The binder covers a surface of the YqcC family protein from Alteromonadaceae that is formed by helices and their neighboring loops. Hydrophobic and aromatic side chains lie there alongside prolines and charged residues, many of them acidic.

The target sequence, which may be one domain of the protein, is: MQARYSHYAMLADAVLEIEREMRRLALWTPEGSENVPTAQQLSSTEPFCIDTLHFPQWIQFVLLEKIRVLIEADAELPARSDIAPMAEEYFRPIPLSTDRLVEMIRELDRLITEA

The starting design is a helical minibinder of 76 residues: MTFAELLAEFKRLFEEIEERGSELLKWIFKNSLRYFERRFEESGGDDEEAEEAVYEQLREMVDFLERVLARIEASR

Backbone model:
């Protein structure tokens, strides 16, 4: 009970740190923006992560939301998370200093996989 | 490679993600797989009817996924 609560607290902190860094890098879509994906777009089979604008929104609207829902529901976490390698490949050709963001995502991967 | 061949390659790479148990990667690429399957069906399974832009998207997605899986393997 206390160990699981402490682990969820670490996950919640990791989620907040990723949000903070994405906002700093201007990768976060502001609330009320016309660029916020609709529910239909999020359930669409449209390609995701082909360009720089889709992967950050997937993080914001799918990944982090999924983790928050799992924490709030006291649900089991996925057995394995490999998002950091994907983030490394996505950001590699992009002229932004994303090393810190990638390391925060790697910490998220570790917390999910070790749970 | 034809559209059908690229789609088959994407499916094989997606099976590697499933075998690894990478549920979050599976979630990301499952929607993309559904999209390309739907576009192929809409063309009647005919590569000549597939839009060039959709073919290029599929090519780029396959290349990207191959690089992601290679990076995962290198870190093991």
């Amino acid at each position: 009970m206390q160990a699981r609560y402490s682990h969820y607290a670490m996950l919640a902190d990791a989620v907040l740190e990723i949000e903070r860094e994405m906002r700093r890098l201007a990768l976060w879509t502001p609330e009320g923006s016309e660029n916020v994906p609709t529910a239909q777009q999020l359930s669409s089979t449209e390609p995701f992560c082909i360009d720089t604008l889709h992967f950050p929104q997937w993080i914001q609207f799918v990944l982090l939301e999924k983790i928050r829902v799992l924490i709030e529901a006291d649900a089991e976490l996925p057995a394995r998370s490999d998002i950091a390698p994907m983030a490394e490949e996505y950001f590699r050709p992009i002229p932004l200093s994303t090393d810190r963001l990638v390391e925060m995502i790697r910490e998220l991967d570790r917390l999910i996989t070790e749970a | 490679m034809t559209f059908a061949e690229l789609l088959a390659e994407f499916k094989r790479l997606f099976e590697e993600i499933e075998e690894r148990g990478s549920e979050l990667l599976k979630w990301i690429f499952k929607n993309s797989l559904r999209y390309f399957e739907r576009r192929f069906e809409e063309s009647g399974g005919d590569d000549e009817e597939a839009e060039e832009a959709v073919y290029e998207q599929l090519r780029e997605m396959v290349d990207f996924l191959e690089r992601v899986l290679a990076r995962i393997e290198a870190s093991r």

All structures and binding outcomes described here come from computation, and nothing has been measured. Each trial mutates the parent, the best design so far, and is compared with it. Mutated residues always belong to the binder, and the partners they touch belong to the target.

The first trial combines Arg34Tyr, in helix 2, with Met61Val, in helix 3. Arg34 has no stable partner, while Met61 rests against target Ile50. Predicted binding is essentially unchanged, and the parent is kept. Tyr34 finds no partner either, and Val61 still reaches Ile50, so a shorter hydrophobic side chain seems adequate here.

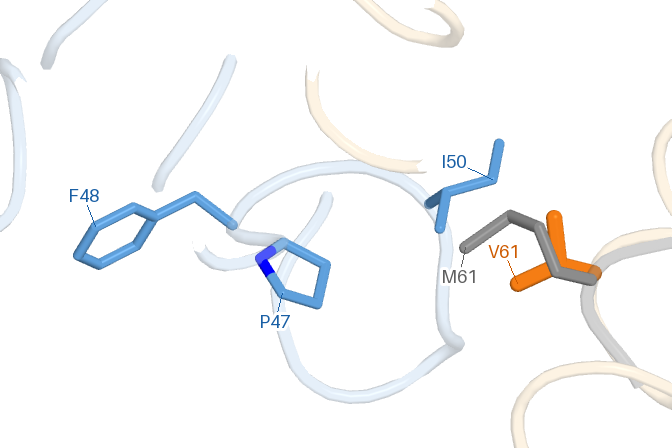
Met61Val near target Pro47, Phe48 and Ile50, with the old side chain in gray, the new one in orange and target residues in blue. Dashes in these pictures mark polar contacts in a single prediction; the text goes by what most predictions agree on, which may be fewer bonds.

Trial 2 makes Phe64Val and Arg71Lys in helix 3. Phe64 lies against target Met86, Glu89 and Tyr90, and Arg71 touches Pro85 and forms salt bridges with Glu88 and Glu89. The variant is predicted to bind far worse, and no reliable complex emerges. Lysine keeps the charge whereas valine gives up a broad ring, which casts suspicion on Phe64Val, although the effects are not separated.

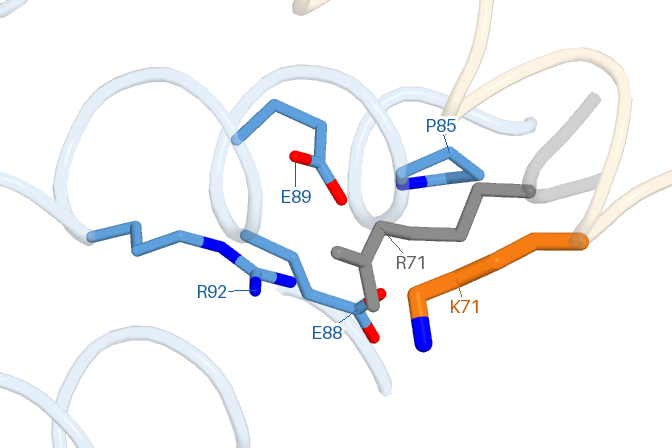
Arg71Lys beside target Pro85, Glu88, Glu89 and Arg92.

Arg20Ser and Ser32Glu follow in trial 3. Arg20, in helix 1, makes a backbone hydrogen bond with target Arg80 despite their like charges, and Ser32, in helix 2, grazes Pro47 and Phe48. The pair is computed to be neutral and is not retained. Glu32 meets Phe48 and hydrogen bonds to the Cys49 backbone, but Ser20 loses the bond to Arg80, so gains and losses may cancel.

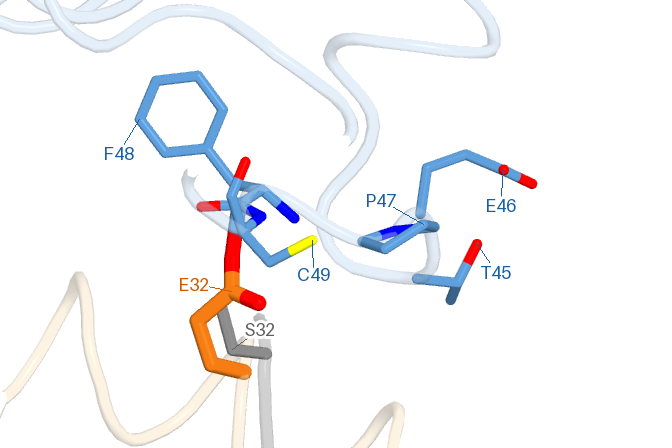
Ser32Glu and the target stretch from Thr45 to Cys49.

Trial 4 pairs Gln57Tyr with Phe64Leu in helix 3. Gln57 has no consistent contact, and Phe64 covers target Met86, Glu89 and Tyr90. These mutations are computed to be strongly unfavorable, leaving the binder's placement uncertain. Leucine may replace the flat ring poorly, but either mutation could be responsible.

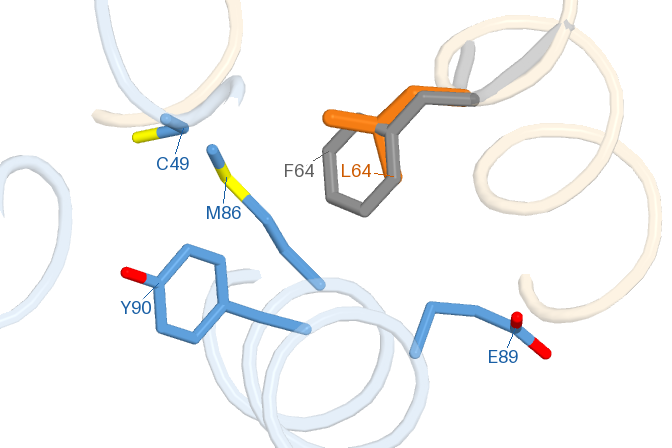
Phe64Leu, laid onto the parent's pose, with target Cys49, Met86, Glu89 and Tyr90.

Trial 5 applies Gln57Tyr alone, at a position still without a steady partner. The design is predicted to bind far more weakly, again without a dependable pose. The contacts do not explain this, though a bulky ring might crowd the nearby target loop. Since this mutation suffices for a large loss, trial 4 says little about Leu64.

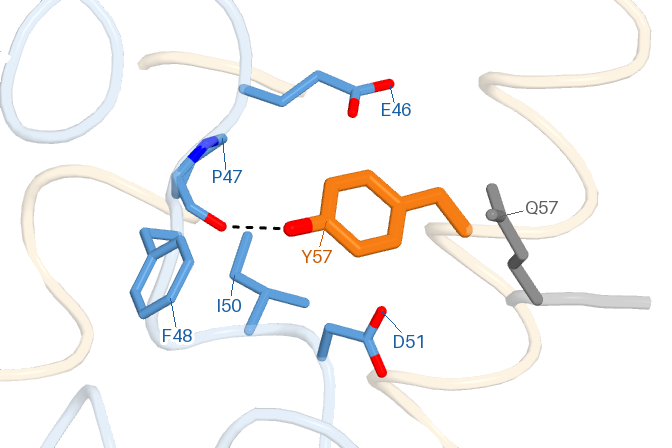
Gln57Tyr near target Glu46, Pro47, Phe48, Ile50 and Asp51.

In trial 6, Tyr35His alters a helix 2 residue that leans on target Glu46 and Pro47. Predicted binding stays about level, and the parent stands. Histidine retains only the Pro47 contact, suggesting that a smaller ring serves about as well against the proline.

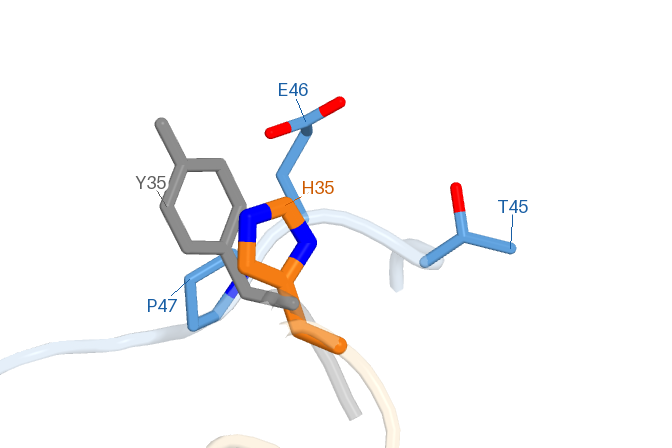
Tyr35His beside target Thr45, Glu46 and Pro47.

Trial 7 introduces Ile28Glu and Phe64Ala. Ile28, in helix 2, sits against target Trp58 and Met86, and Phe64 adjoins the same methionine from helix 3. The variant is predicted to bind much worse and cannot be positioned with confidence. Burying a carboxylate among nonpolar groups is usually costly, as is removing a large ring, so either could account for the loss.

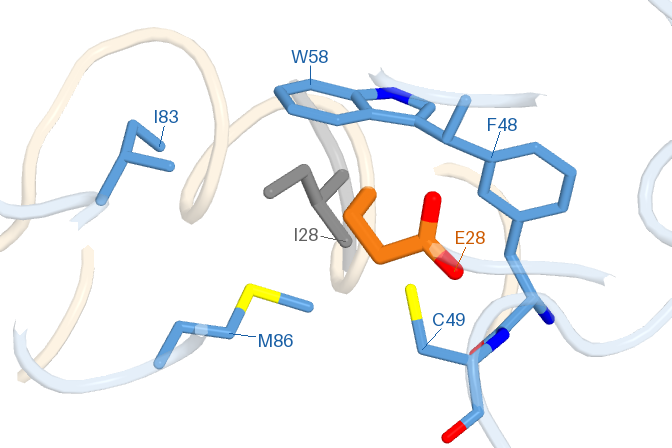
Ile28Glu, superimposed on the parent's pose, among target Phe48, Cys49, Trp58, Ile83 and Met86.

Trial 8 makes Arg71Asn. The arginine touches target Pro85 and pairs with Glu88 and Glu89, but also lies near the positive Arg92. This design is predicted to bind more tightly and becomes the parent. Asn71 keeps the Pro85 contact and hydrogen bonds to both glutamates. A short, neutral amide probably satisfies these acids while avoiding repulsion from Arg92, which binder Arg67 also no longer approaches closely.

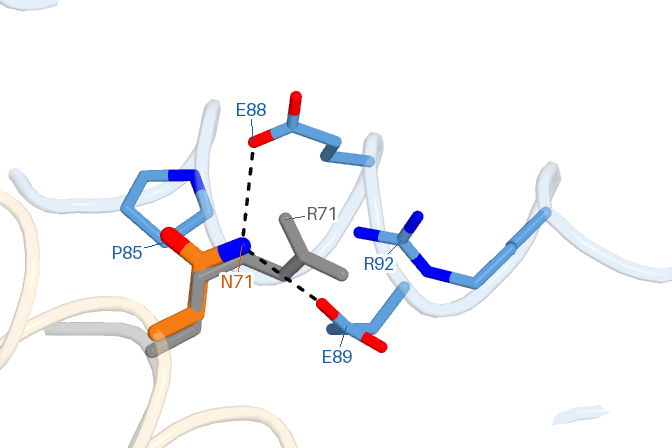
Arg71Asn with target Pro85, Glu88, Glu89 and Arg92.

Ser22Gln and Ile28Phe make up trial 9. Ser22, in the loop before helix 2, hydrogen bonds to target Asp82, while Ile28 contacts Trp58 and Met86. The combination is computed to be favorable, and both mutations are carried forward. Gln22 preserves the hydrogen bond and lies along Arg80 and Asp82, and Phe28 extends its reach to Cys49 and Phe55. The ring plausibly fills this aromatic pocket more completely, though the glutamine may share the credit.

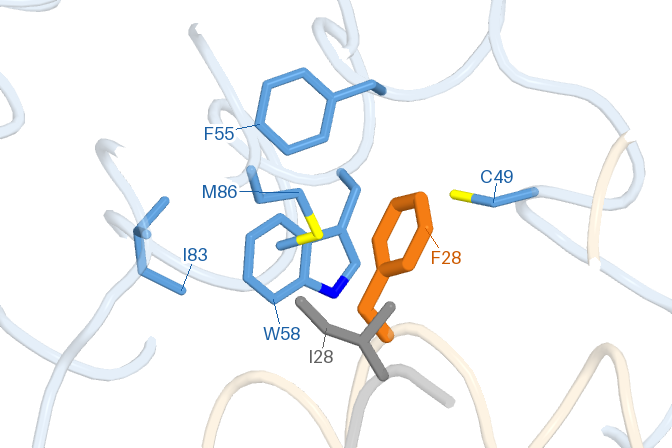
Ile28Phe among target Cys49, Phe55, Trp58, Ile83 and Met86.

Trial 10 tests Asn31Pro in helix 2, where the asparagine only brushes target Ser44 and Pro47. The variant is predicted to bind better and takes over as parent. Pro31 nestles against Pro47 and Phe48, while binder Arg20 loses its backbone hydrogen bond to Arg80. Proline usually strains a helix, but here its compact, nonpolar ring may suit the target loop well enough to compensate.

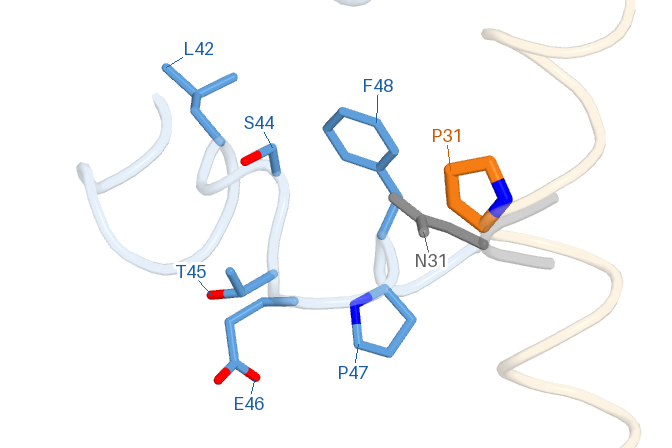
Asn31Pro beside target Leu42 and the stretch from Ser44 to Phe48.

Trial 11 couples Gly21Tyr with Gln57His. Gly21, a loop residue, scarcely meets target Arg80, and Gln57 now rests on Ile50. The pair is predicted to bind far worse. Tyr21 gains nothing, His57 shifts to Asp51 and Thr52 with a hydrogen bond to the Asp51 backbone, and binder Gln22 loses its hold on Asp82. Replacing glycine may distort the binder's loop, or position 57 may again tolerate a ring poorly.

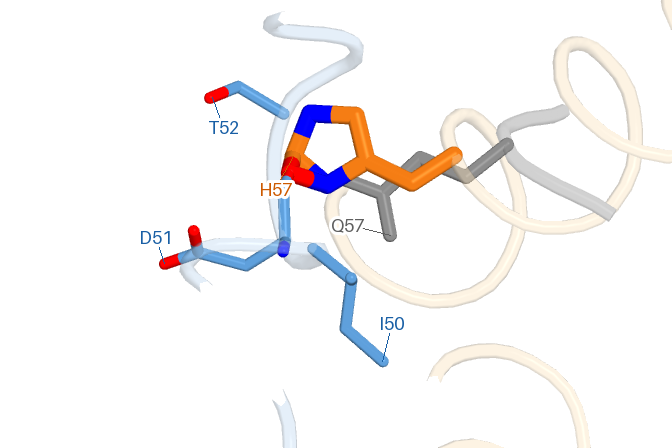
Gln57His near target Ile50, Asp51 and Thr52.

Arg20Leu, in trial 12, replaces a helix 1 residue now in only marginal contact with target Arg80. The computed effect is negligible, and the parent is unchanged. Leucine is just as peripheral, consistent with this side chain contributing little to the interface.

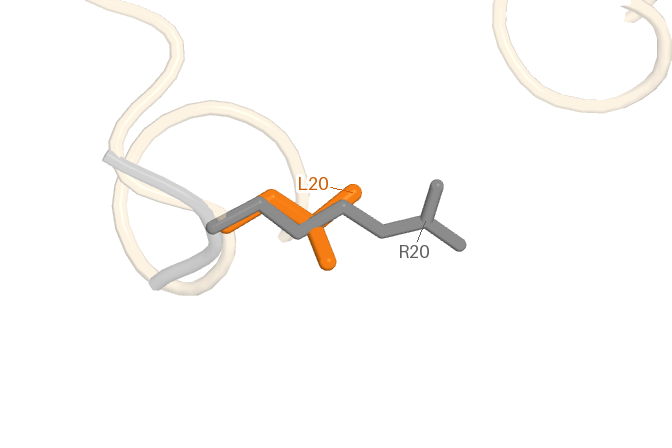
Arg20Leu, with no target residue close enough to be drawn.

Trial 13 brings Phe29Tyr and Tyr35Met into helix 2. Phe29 touches target Met86, and Tyr35 in this parent lies against Ile50. Together they are computed to be unfavorable and are discarded. Tyr29 stays on Met86, while Met35 moves to Pro47. The cost could come from a hydroxyl in nonpolar surroundings or from losing the ring at position 35.

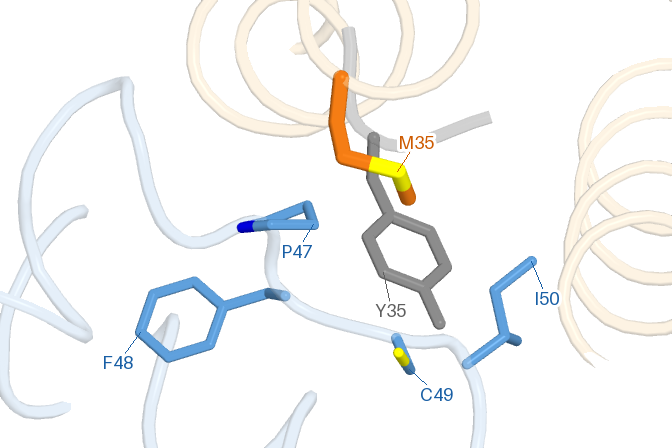
Tyr35Met with target Pro47, Phe48, Cys49 and Ile50.

In trial 14, Asn71Tyr replaces the amide that hydrogen bonds to target Glu88, Glu89 and the Pro85 backbone. The design is predicted to bind more weakly, so asparagine stays. Tyr71 touches Pro85 and Glu88 but makes none of those bonds, and binder Glu60 comes near the like-charged target Asp51. The site appears to prefer a compact polar group to a large ring.

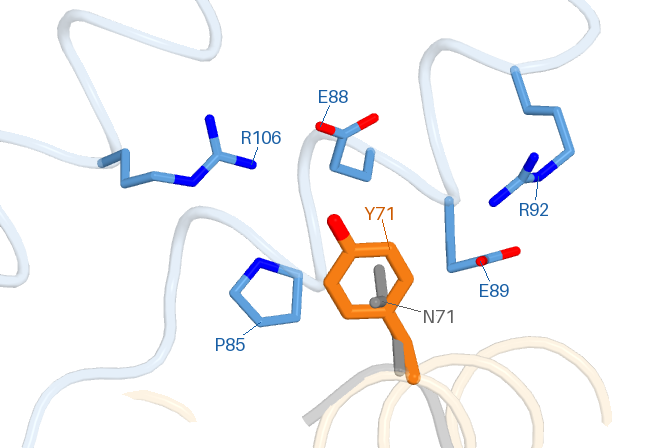
Asn71Tyr near target Pro85, Glu88, Glu89, Arg92 and Arg106.

Trial 15 combines Ser32Arg and Arg76Tyr. Ser32 makes slight contact with target Ile50, and the C-terminal Arg76 lies near the similarly charged Arg80. Binding is predicted to be much the same, and neither mutation is kept. Arg32 just reaches Phe48, and Tyr76 skims Arg80 and Asp82. Any relief of repulsion may be offset by small packing losses elsewhere.

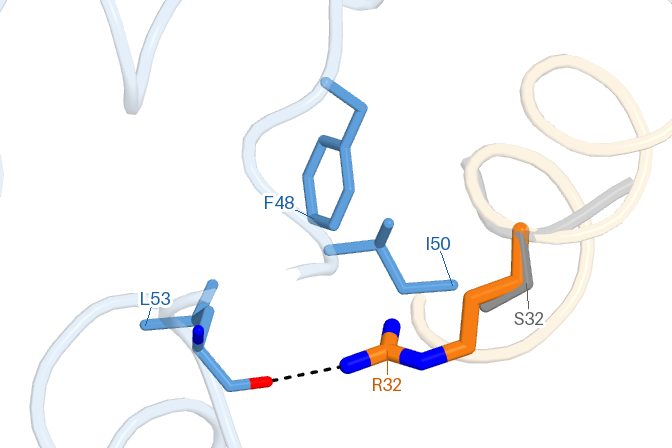
Ser32Arg near target Phe48, Ile50 and Leu53.

Trial 16 makes Leu24Phe and Trp27Leu on adjacent turns of helix 2. Leu24 contacts target Leu63, Pro78, Ser81 and Ile83, and Trp27 lies against Lys66 and Pro78. The variant is predicted to bind better and becomes the new parent. Phe24 keeps the leucine's partners and adds Ile67 and Ile112, while Leu27 settles against Trp58, Val62 and Lys66. The larger ring seems to reach deeper into a hydrophobic pocket, perhaps helped by its smaller neighbor, although neither mutation is tested alone.

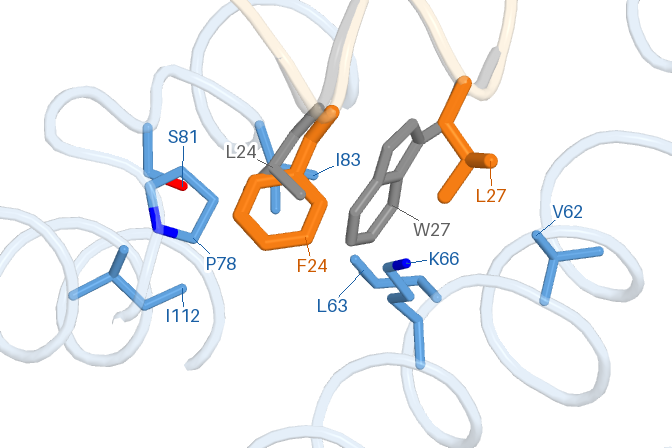
Leu24Phe and Trp27Leu with target Val62, Leu63, Lys66, Pro78, Ser81, Ile83 and Ile112.

Glu23Phe and Leu25Met, also in helix 2, constitute trial 17. Glu23 touches target Pro78, and Leu25 touches Met86. No clear change in binding is predicted, so the parent remains. Phe23 adds Lys66 and Met25 stays on Met86, but binder Phe29 loses that methionine. Extra hydrophobic surface at this edge apparently brings little net benefit.

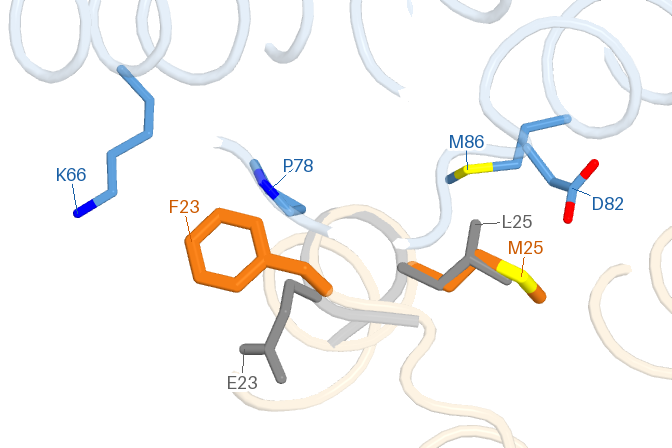
Glu23Phe and Leu25Met beside target Lys66, Pro78, Asp82 and Met86.

Trial 18 introduces Gln22Arg and Glu23Asn. Gln22 lies along target Arg80 and hydrogen bonds to Asp82, and Glu23 rests on Pro78. The variant is predicted to bind worse and is set aside. Arg22 forms a salt bridge with Asp82 but brings its charge close to Arg80, while Asn23 keeps the Pro78 contact. Repulsion may outweigh the new ion pair, and removing the acid at position 23 could also contribute.

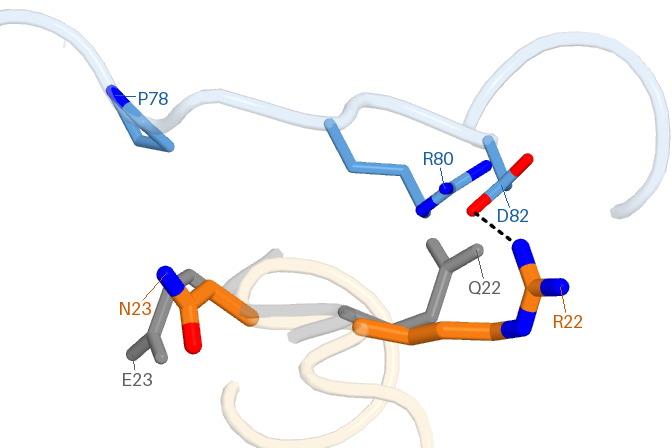
Gln22Arg and Glu23Asn near target Pro78, Arg80 and Asp82.

The best design is therefore that of trial 16, carrying Ser22Gln, Leu24Phe, Trp27Leu, Ile28Phe, Asn31Pro and Arg71Asn. It is predicted to bind far better than the starting design, with a confidently modelled interface.

Its sequence is: MTFAELLAEFKRLFEEIEERGQEFLKLFFKPSLRYFERRFEESGGDDEEAEEAVYEQLREMVDFLERVLANIEASR

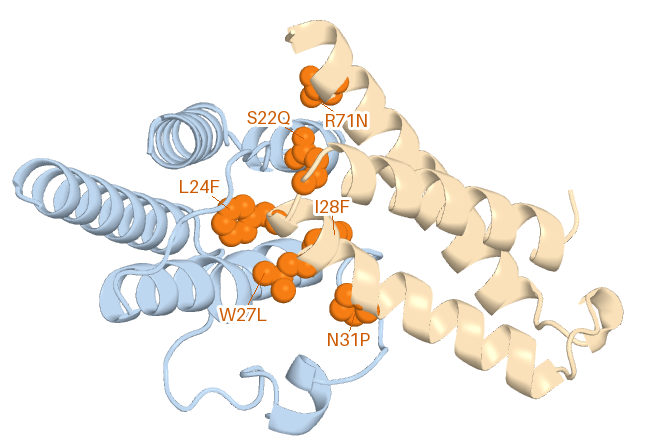
The final complex, with the target in pale blue, the binder in pale orange and side chains that differ from the start as orange spheres.

The predictions favor a binder that fills the target's hydrophobic center from helix 2. Phenylalanine suits position 24, against target Leu63, Ile67, Ile83 and Ile112, and position 28, against Phe55, Trp58 and Met86, with leucine between them at 27. Binder Phe29 and Phe64 further enclose Met86 and are best retained, although neither is mutated alone. Proline is favored at 31, but its contacts with the target loop do not persist in the final model, so the reason remains uncertain.

At the rim, where the target's acids lie beside arginines, the predictions favor neutral amides: binder Gln22 at target Asp82, and binder Asn71 at target Glu88 and Glu89. Binder Arg38 and Arg67 supply salt bridges to target Glu46 and Glu89, while positions 20 and 32 appear permissive. The predictions argue most directly against tyrosine at 57 or 71. On evidence from paired mutations, they also discourage a buried acid at 28, a smaller side chain at 64, a bulky replacement for Gly21 and a positive charge at 22.